The starting design was a 71-residue minibinder that laid its strand alongside a strand of the target and rested its first helix against a target helix. The target was an Lrp/AsnC family transcriptional regulator from unclassified Candidatus Bathyarchaeota, possibly a single domain of it.

Target sequence: MKVSVYILIQTKIGEAWNVAKKVIEMKGVKMAHAVTGIYDVIAYAELDTLEEIKNLITELHTLKGVEKTHTAVSF

Starting design: SLAEELADLMLTAARQGSEVIILPAGYSRAMLREMRRAVRRANREIVREGLITQEQADERARQFEENVRNQ

All structures and binding outcomes here were computed, and none was measured experimentally. Of the residues named below, those numbered 50 or higher belong to the target, and the rest to the binder.

The binder's Glu19, Ile21 and Leu23 formed a ladder of backbone hydrogen bonds with target Thr69, Thr71 and Val73. Along the first helix, Leu6, Leu9 and Ala13 covered a hydrophobic patch that included Leu50, Ile53 and Ile57, while Asp8 made a salt bridge with Lys54. Tyr27 and Met35 leaned on Phe75.

The first candidate combined Leu6Arg and Leu9Phe and was predicted to be neutral. Phe9 reached more of the hydrophobic patch than leucine had, but Arg6 gave up Leu50, and the Asp8 salt bridge disappeared. These changes may have offset each other, and the starting design stayed.

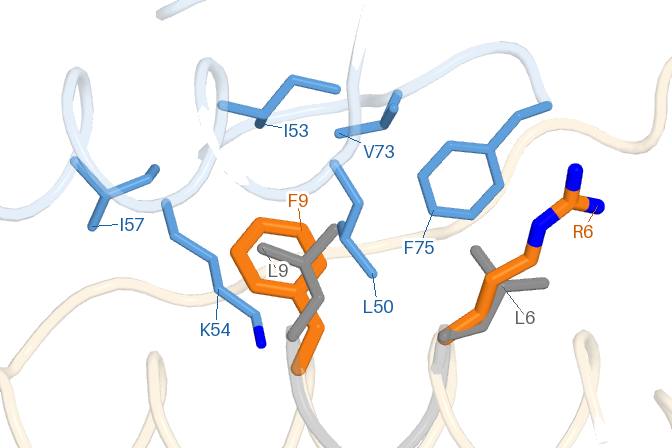
Leu6Arg and Leu9Phe near target Leu50, Ile53, Lys54 and Phe75, with old side chains gray, new ones orange and target residues blue. Throughout, dashed lines are the polar contacts of just the one model drawn; a bond that most other predictions lack is treated as absent in the text.

Gln16Arg, in the same helix, was predicted to impair binding. Glutamine had hydrogen-bonded to target Thr58 and, through its backbone, to His61. The variant could not be placed reliably, so a poor fit for the longer, charged arginine was only an inference.

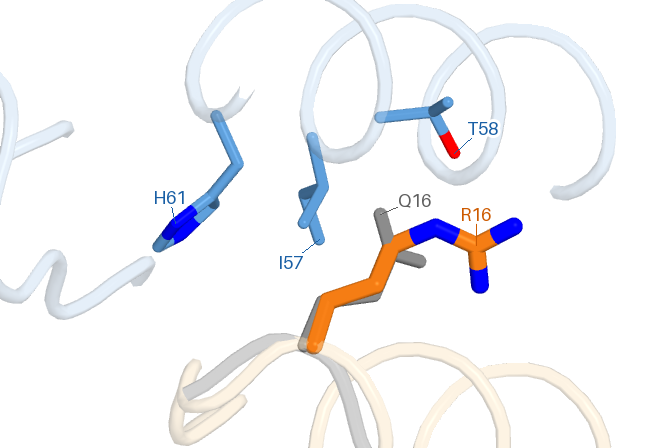
Gln16Arg beside target Ile57, Thr58 and His61.

Leu6Ile with Leu9Lys gave a large predicted loss. The leucines had covered Leu50, Ile53, Lys54 and Phe75, and the variant's position was uncertain. A lysine among hydrophobic groups and beside target Lys54 would plausibly be costly, though neither substitution was tested alone.

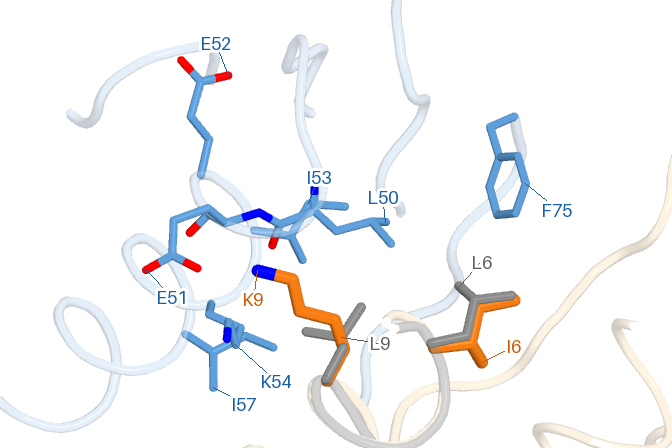
Leu6Ile and Leu9Lys laid onto the earlier design's pose, near target Leu50, Ile53, Lys54 and Phe75.

Ala25Lys, in the loop after the strand, was predicted to be beneficial. Alanine had made no lasting contact, whereas Lys25 lay against target Phe75 and shared a backbone hydrogen bond with it. The benefit may therefore have come from extending the ladder rather than from the charge. This became the best design so far.

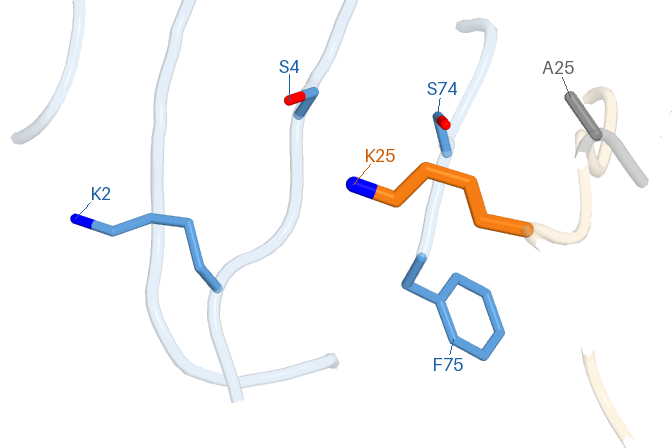
Ala25Lys beside target Ser74 and Phe75.

With Val20Leu, in the strand, predicted affinity increased sharply. Valine had touched Val73, and the longer leucine met Thr71 instead. Leu2 and Glu5 in the first helix also reached Leu50, suggesting that the larger side chain changed how the binder settled. Leu20 was carried forward.

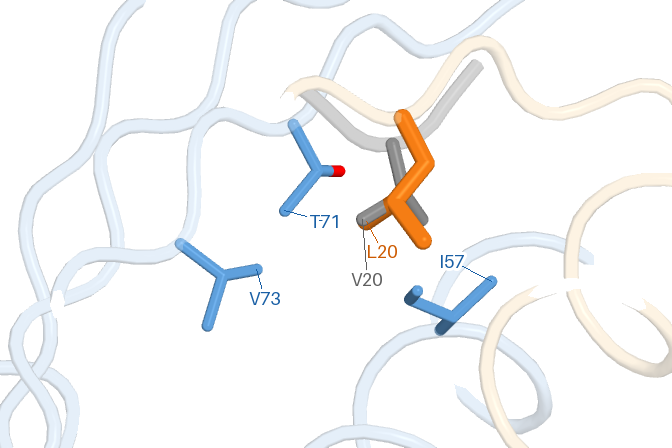
Val20Leu among target Ile57, Thr71 and Val73.

Asp8His, Glu19Gln and Leu20Val together were predicted to destabilize the complex greatly. His8 lost the salt bridge with Lys54 and Val20 only grazed the target, while Gln19 kept its backbone bonds. Undoing the previous gain probably contributed, but the share of each substitution was unknown.

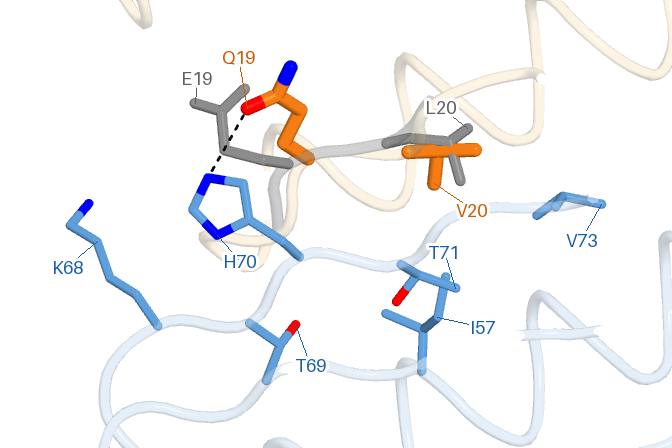
Glu19Gln and Leu20Val near target Thr69, His70, Thr71 and Val73.

Ser18Asn, Leu23Val and Tyr27Gln were jointly predicted to improve binding. Serine had hydrogen-bonded to Thr69, whereas Asn18 bonded to both Thr69 and Thr71 and touched Ile57. Val23 stayed paired with Val73, and Gln27, in the loop, bonded to the backbone of Phe75. Gly17 also joined the ladder at Thr69. The richer polar network may explain the gain, and all three entered the best design so far.

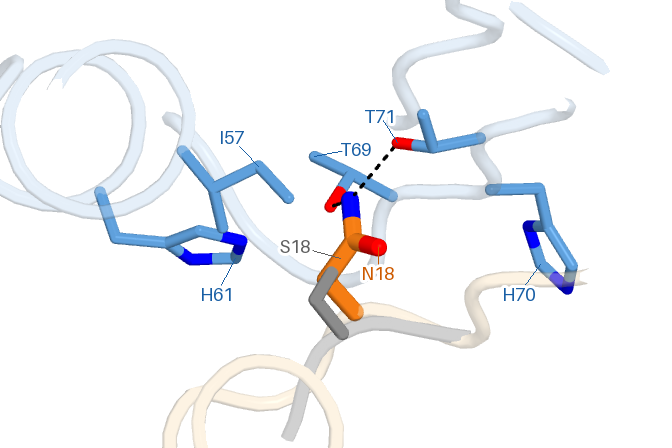
Ser18Asn near target Ile57, His61, Thr69 and Thr71.

The next candidate carried Leu9His, Asn18Leu and Glu19Gln, and predicted affinity decreased steeply. No dependable arrangement emerged from which to read new contacts. Chemically, histidine would put a polar ring on the hydrophobic patch, and leucine could not replace asparagine's side-chain hydrogen bonds.

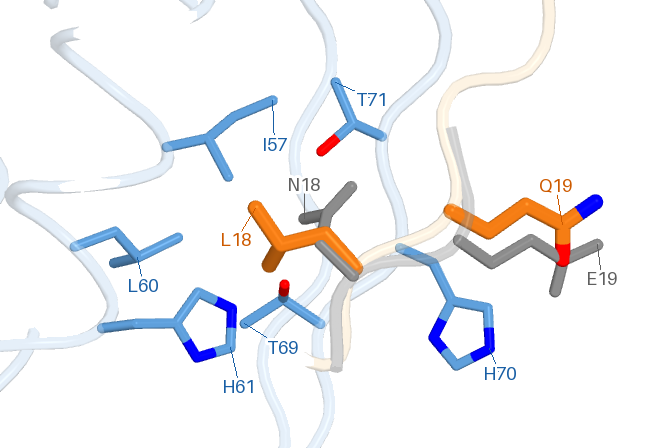
Asn18Leu and Glu19Gln laid onto the earlier design's pose, near target Ile57, Thr69, His70 and Thr71.

Leu20Met with Glu49Gln brought a predicted gain. Met20 kept the contact with Val73 but lost that with Thr71, and position 49, in the second helix, had no persistent contact before or after. The contacts did not explain the improvement. Both substitutions joined the best design so far.

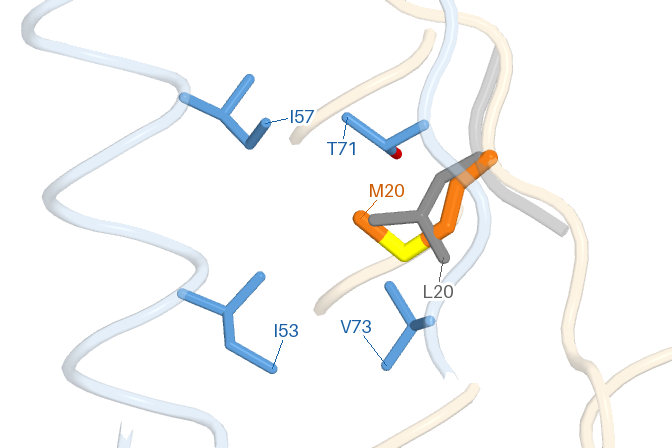
Leu20Met among target Ile53, Ile57, Thr71 and Val73.

Ile21Arg left predicted affinity essentially unchanged and was not kept. Arginine lost a contact with Ala72 but preserved the backbone bonds to Thr71 and Val73, suggesting that this strand position worked mainly through its backbone.

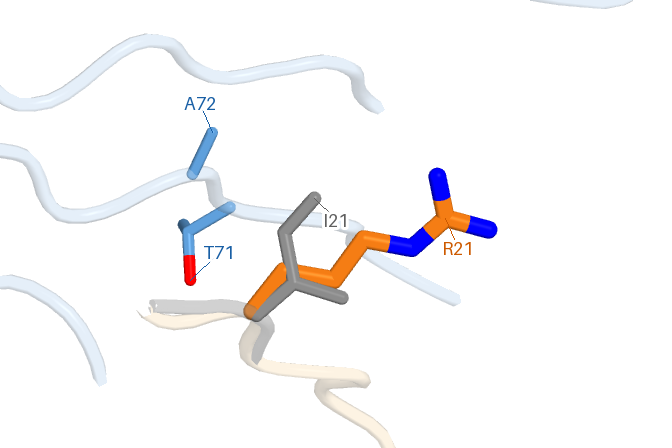
Ile21Arg beside target Thr71 and Ala72.

Glu19Gln alone was predicted to be neutral, and glutamate stayed. Glutamine held both backbone bonds and still touched His70, though without a hydrogen bond to it. The charge seemed dispensable, which pointed to the accompanying substitutions as the cause of the two earlier losses involving Gln19.

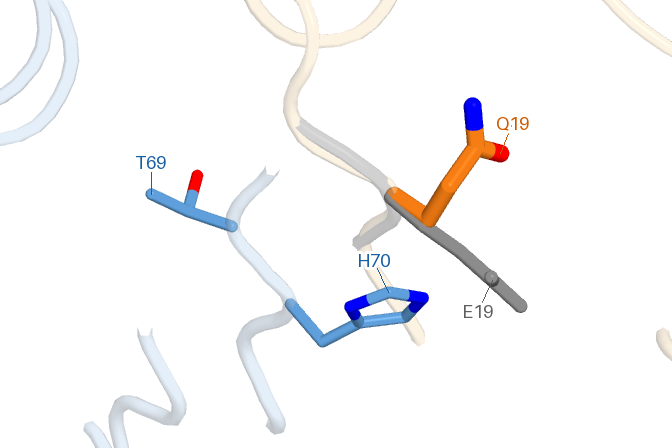
Glu19Gln beside target Thr69 and His70.

Thr12Glu with Asn18Gln was predicted to impair binding severely. In the helix, Thr12 had rested on Lys54, but Glu12 found no stable partner, and both the Asp8 salt bridge and the bond from Gln16 to Thr58 vanished. Gln18, one carbon longer than asparagine, bonded to Thr69 and the Ile57 backbone but no longer to Thr71. Either substitution could have been responsible.

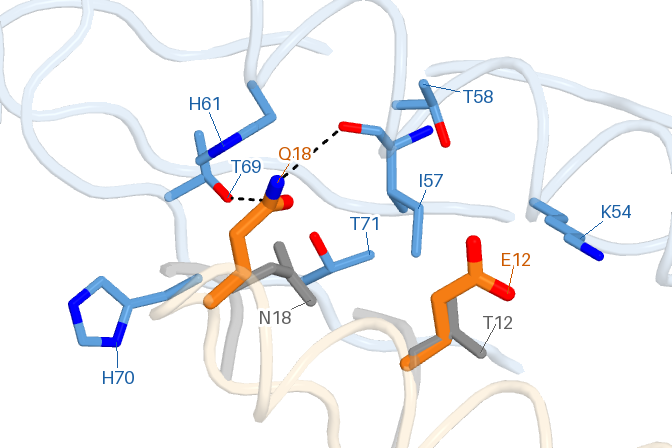
Thr12Glu and Asn18Gln near target Lys54, Ile57, Thr58, Thr69 and Thr71.

Glu19Pro produced a large predicted loss. The backbone bonds from position 19 to Thr69 and Thr71 were gone, as was the one from Gly17. Proline has no amide hydrogen to donate and its ring restricts the backbone, which likely explains why it disrupted a pairing that glutamine had preserved.

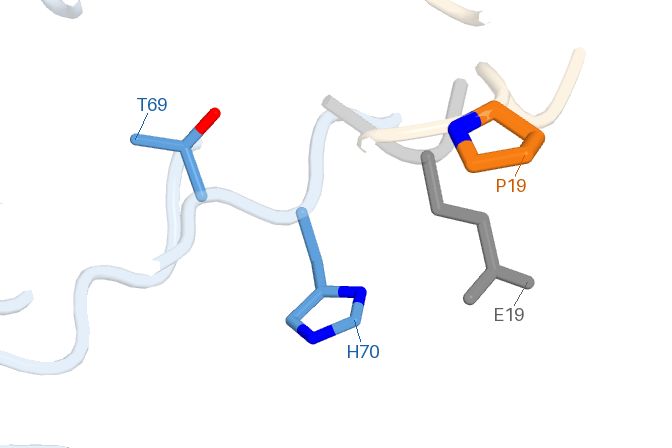
Glu19Pro beside target Thr69 and His70.

Ile22Met, further along the strand, was predicted to be neutral. Isoleucine had only brushed Val73, while methionine lay against Val73 and Phe75. However, Val23 lost a backbone bond to Phe75, perhaps cancelling the benefit. Isoleucine was retained.

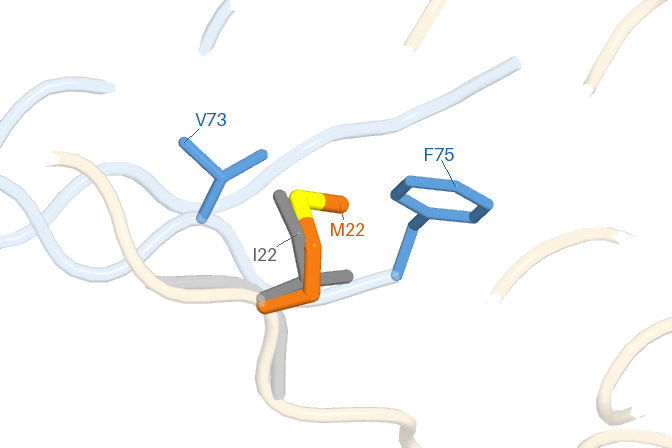
Ile22Met beside target Val73 and Phe75.

Gln27Phe was predicted to destabilize the complex strongly. The ring still touched Phe75 but could not hydrogen-bond to its backbone, as glutamine had and as tyrosine had in the starting design. This loop position appeared to favor a side chain with a polar tip.

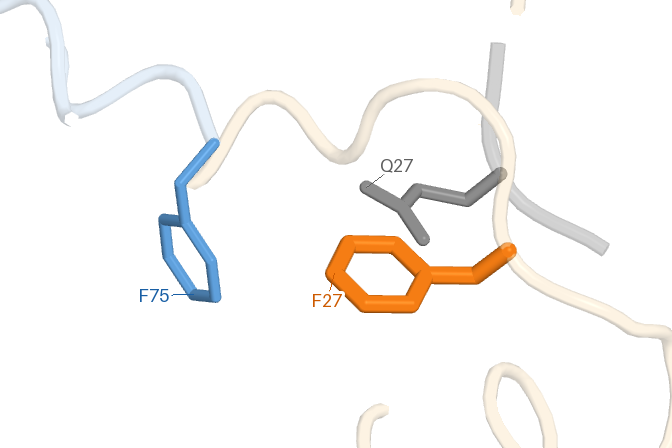
Gln27Phe beside target Phe75.

With Asn18Phe, predicted affinity decreased. The ring spread over Ile57, Leu60, His61 and Thr69, but the hydrogen bonds to both threonines were lost, along with the Gly17 backbone bond. Broader contact apparently did not repay those polar interactions.

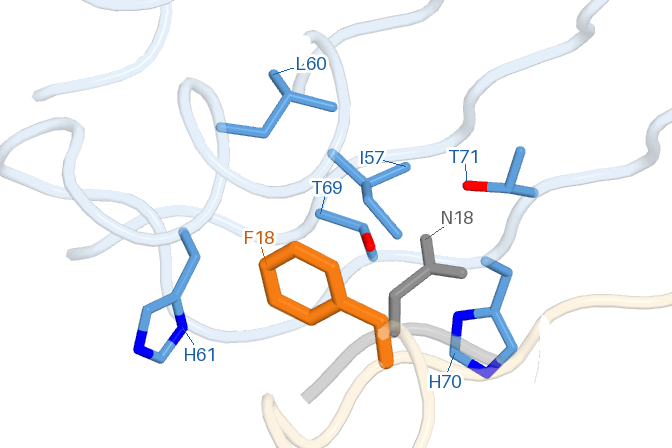
Asn18Phe among target Ile57, Leu60, His61, Thr69 and Thr71.

The best design overall was thus the candidate that added Leu20Met and Glu49Gln. It differed from the start by Ser18Asn, Val20Met, Leu23Val, Ala25Lys, Tyr27Gln and Glu49Gln, with a large predicted gain and a confidently modelled interface.

Final design: SLAEELADLMLTAARQGNEMIIVPKGQSRAMLREMRRAVRRANREIVRQGLITQEQADERARQFEENVRNQ

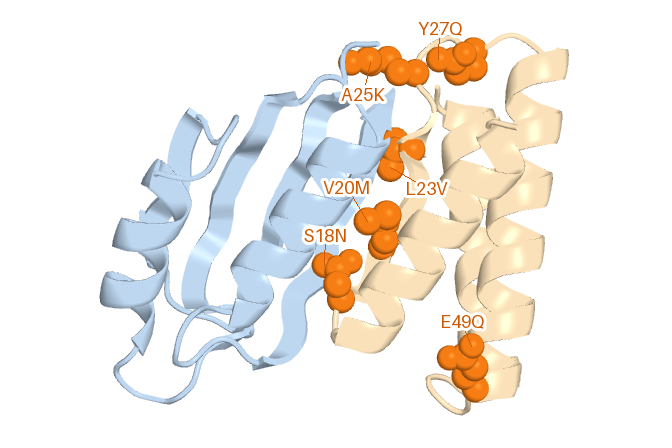
The final complex, with the target pale blue, the binder pale orange and side chains that differ from the start as orange spheres.

Against this target, the predictions favored a binder whose backbone, at positions 17, 19, 21, 23 and 25, paired with the target strand from Thr69 to Phe75. Glutamine at 19 and arginine at 21 were tolerated, and lysine was preferred to alanine at 25. Position 20 did best with a hydrophobic side chain longer than valine. The leading designs had hydrogen-bonding side chains at 18 and 27, namely asparagine facing Thr69 and Thr71 and glutamine reaching the backbone of Phe75.

On the helix, the predictions favored a hydrophobic residue at 9 against Leu50 and Ile53, Asp8 and Thr12 beside Lys54, and Gln16 at Thr58. They argued against proline at 19, arginine at 16 and phenylalanine at 18 or 27. On the less direct evidence of combined substitutions, they also disfavored lysine or histidine at 9, glutamate at 12, and leucine or glutamine at 18.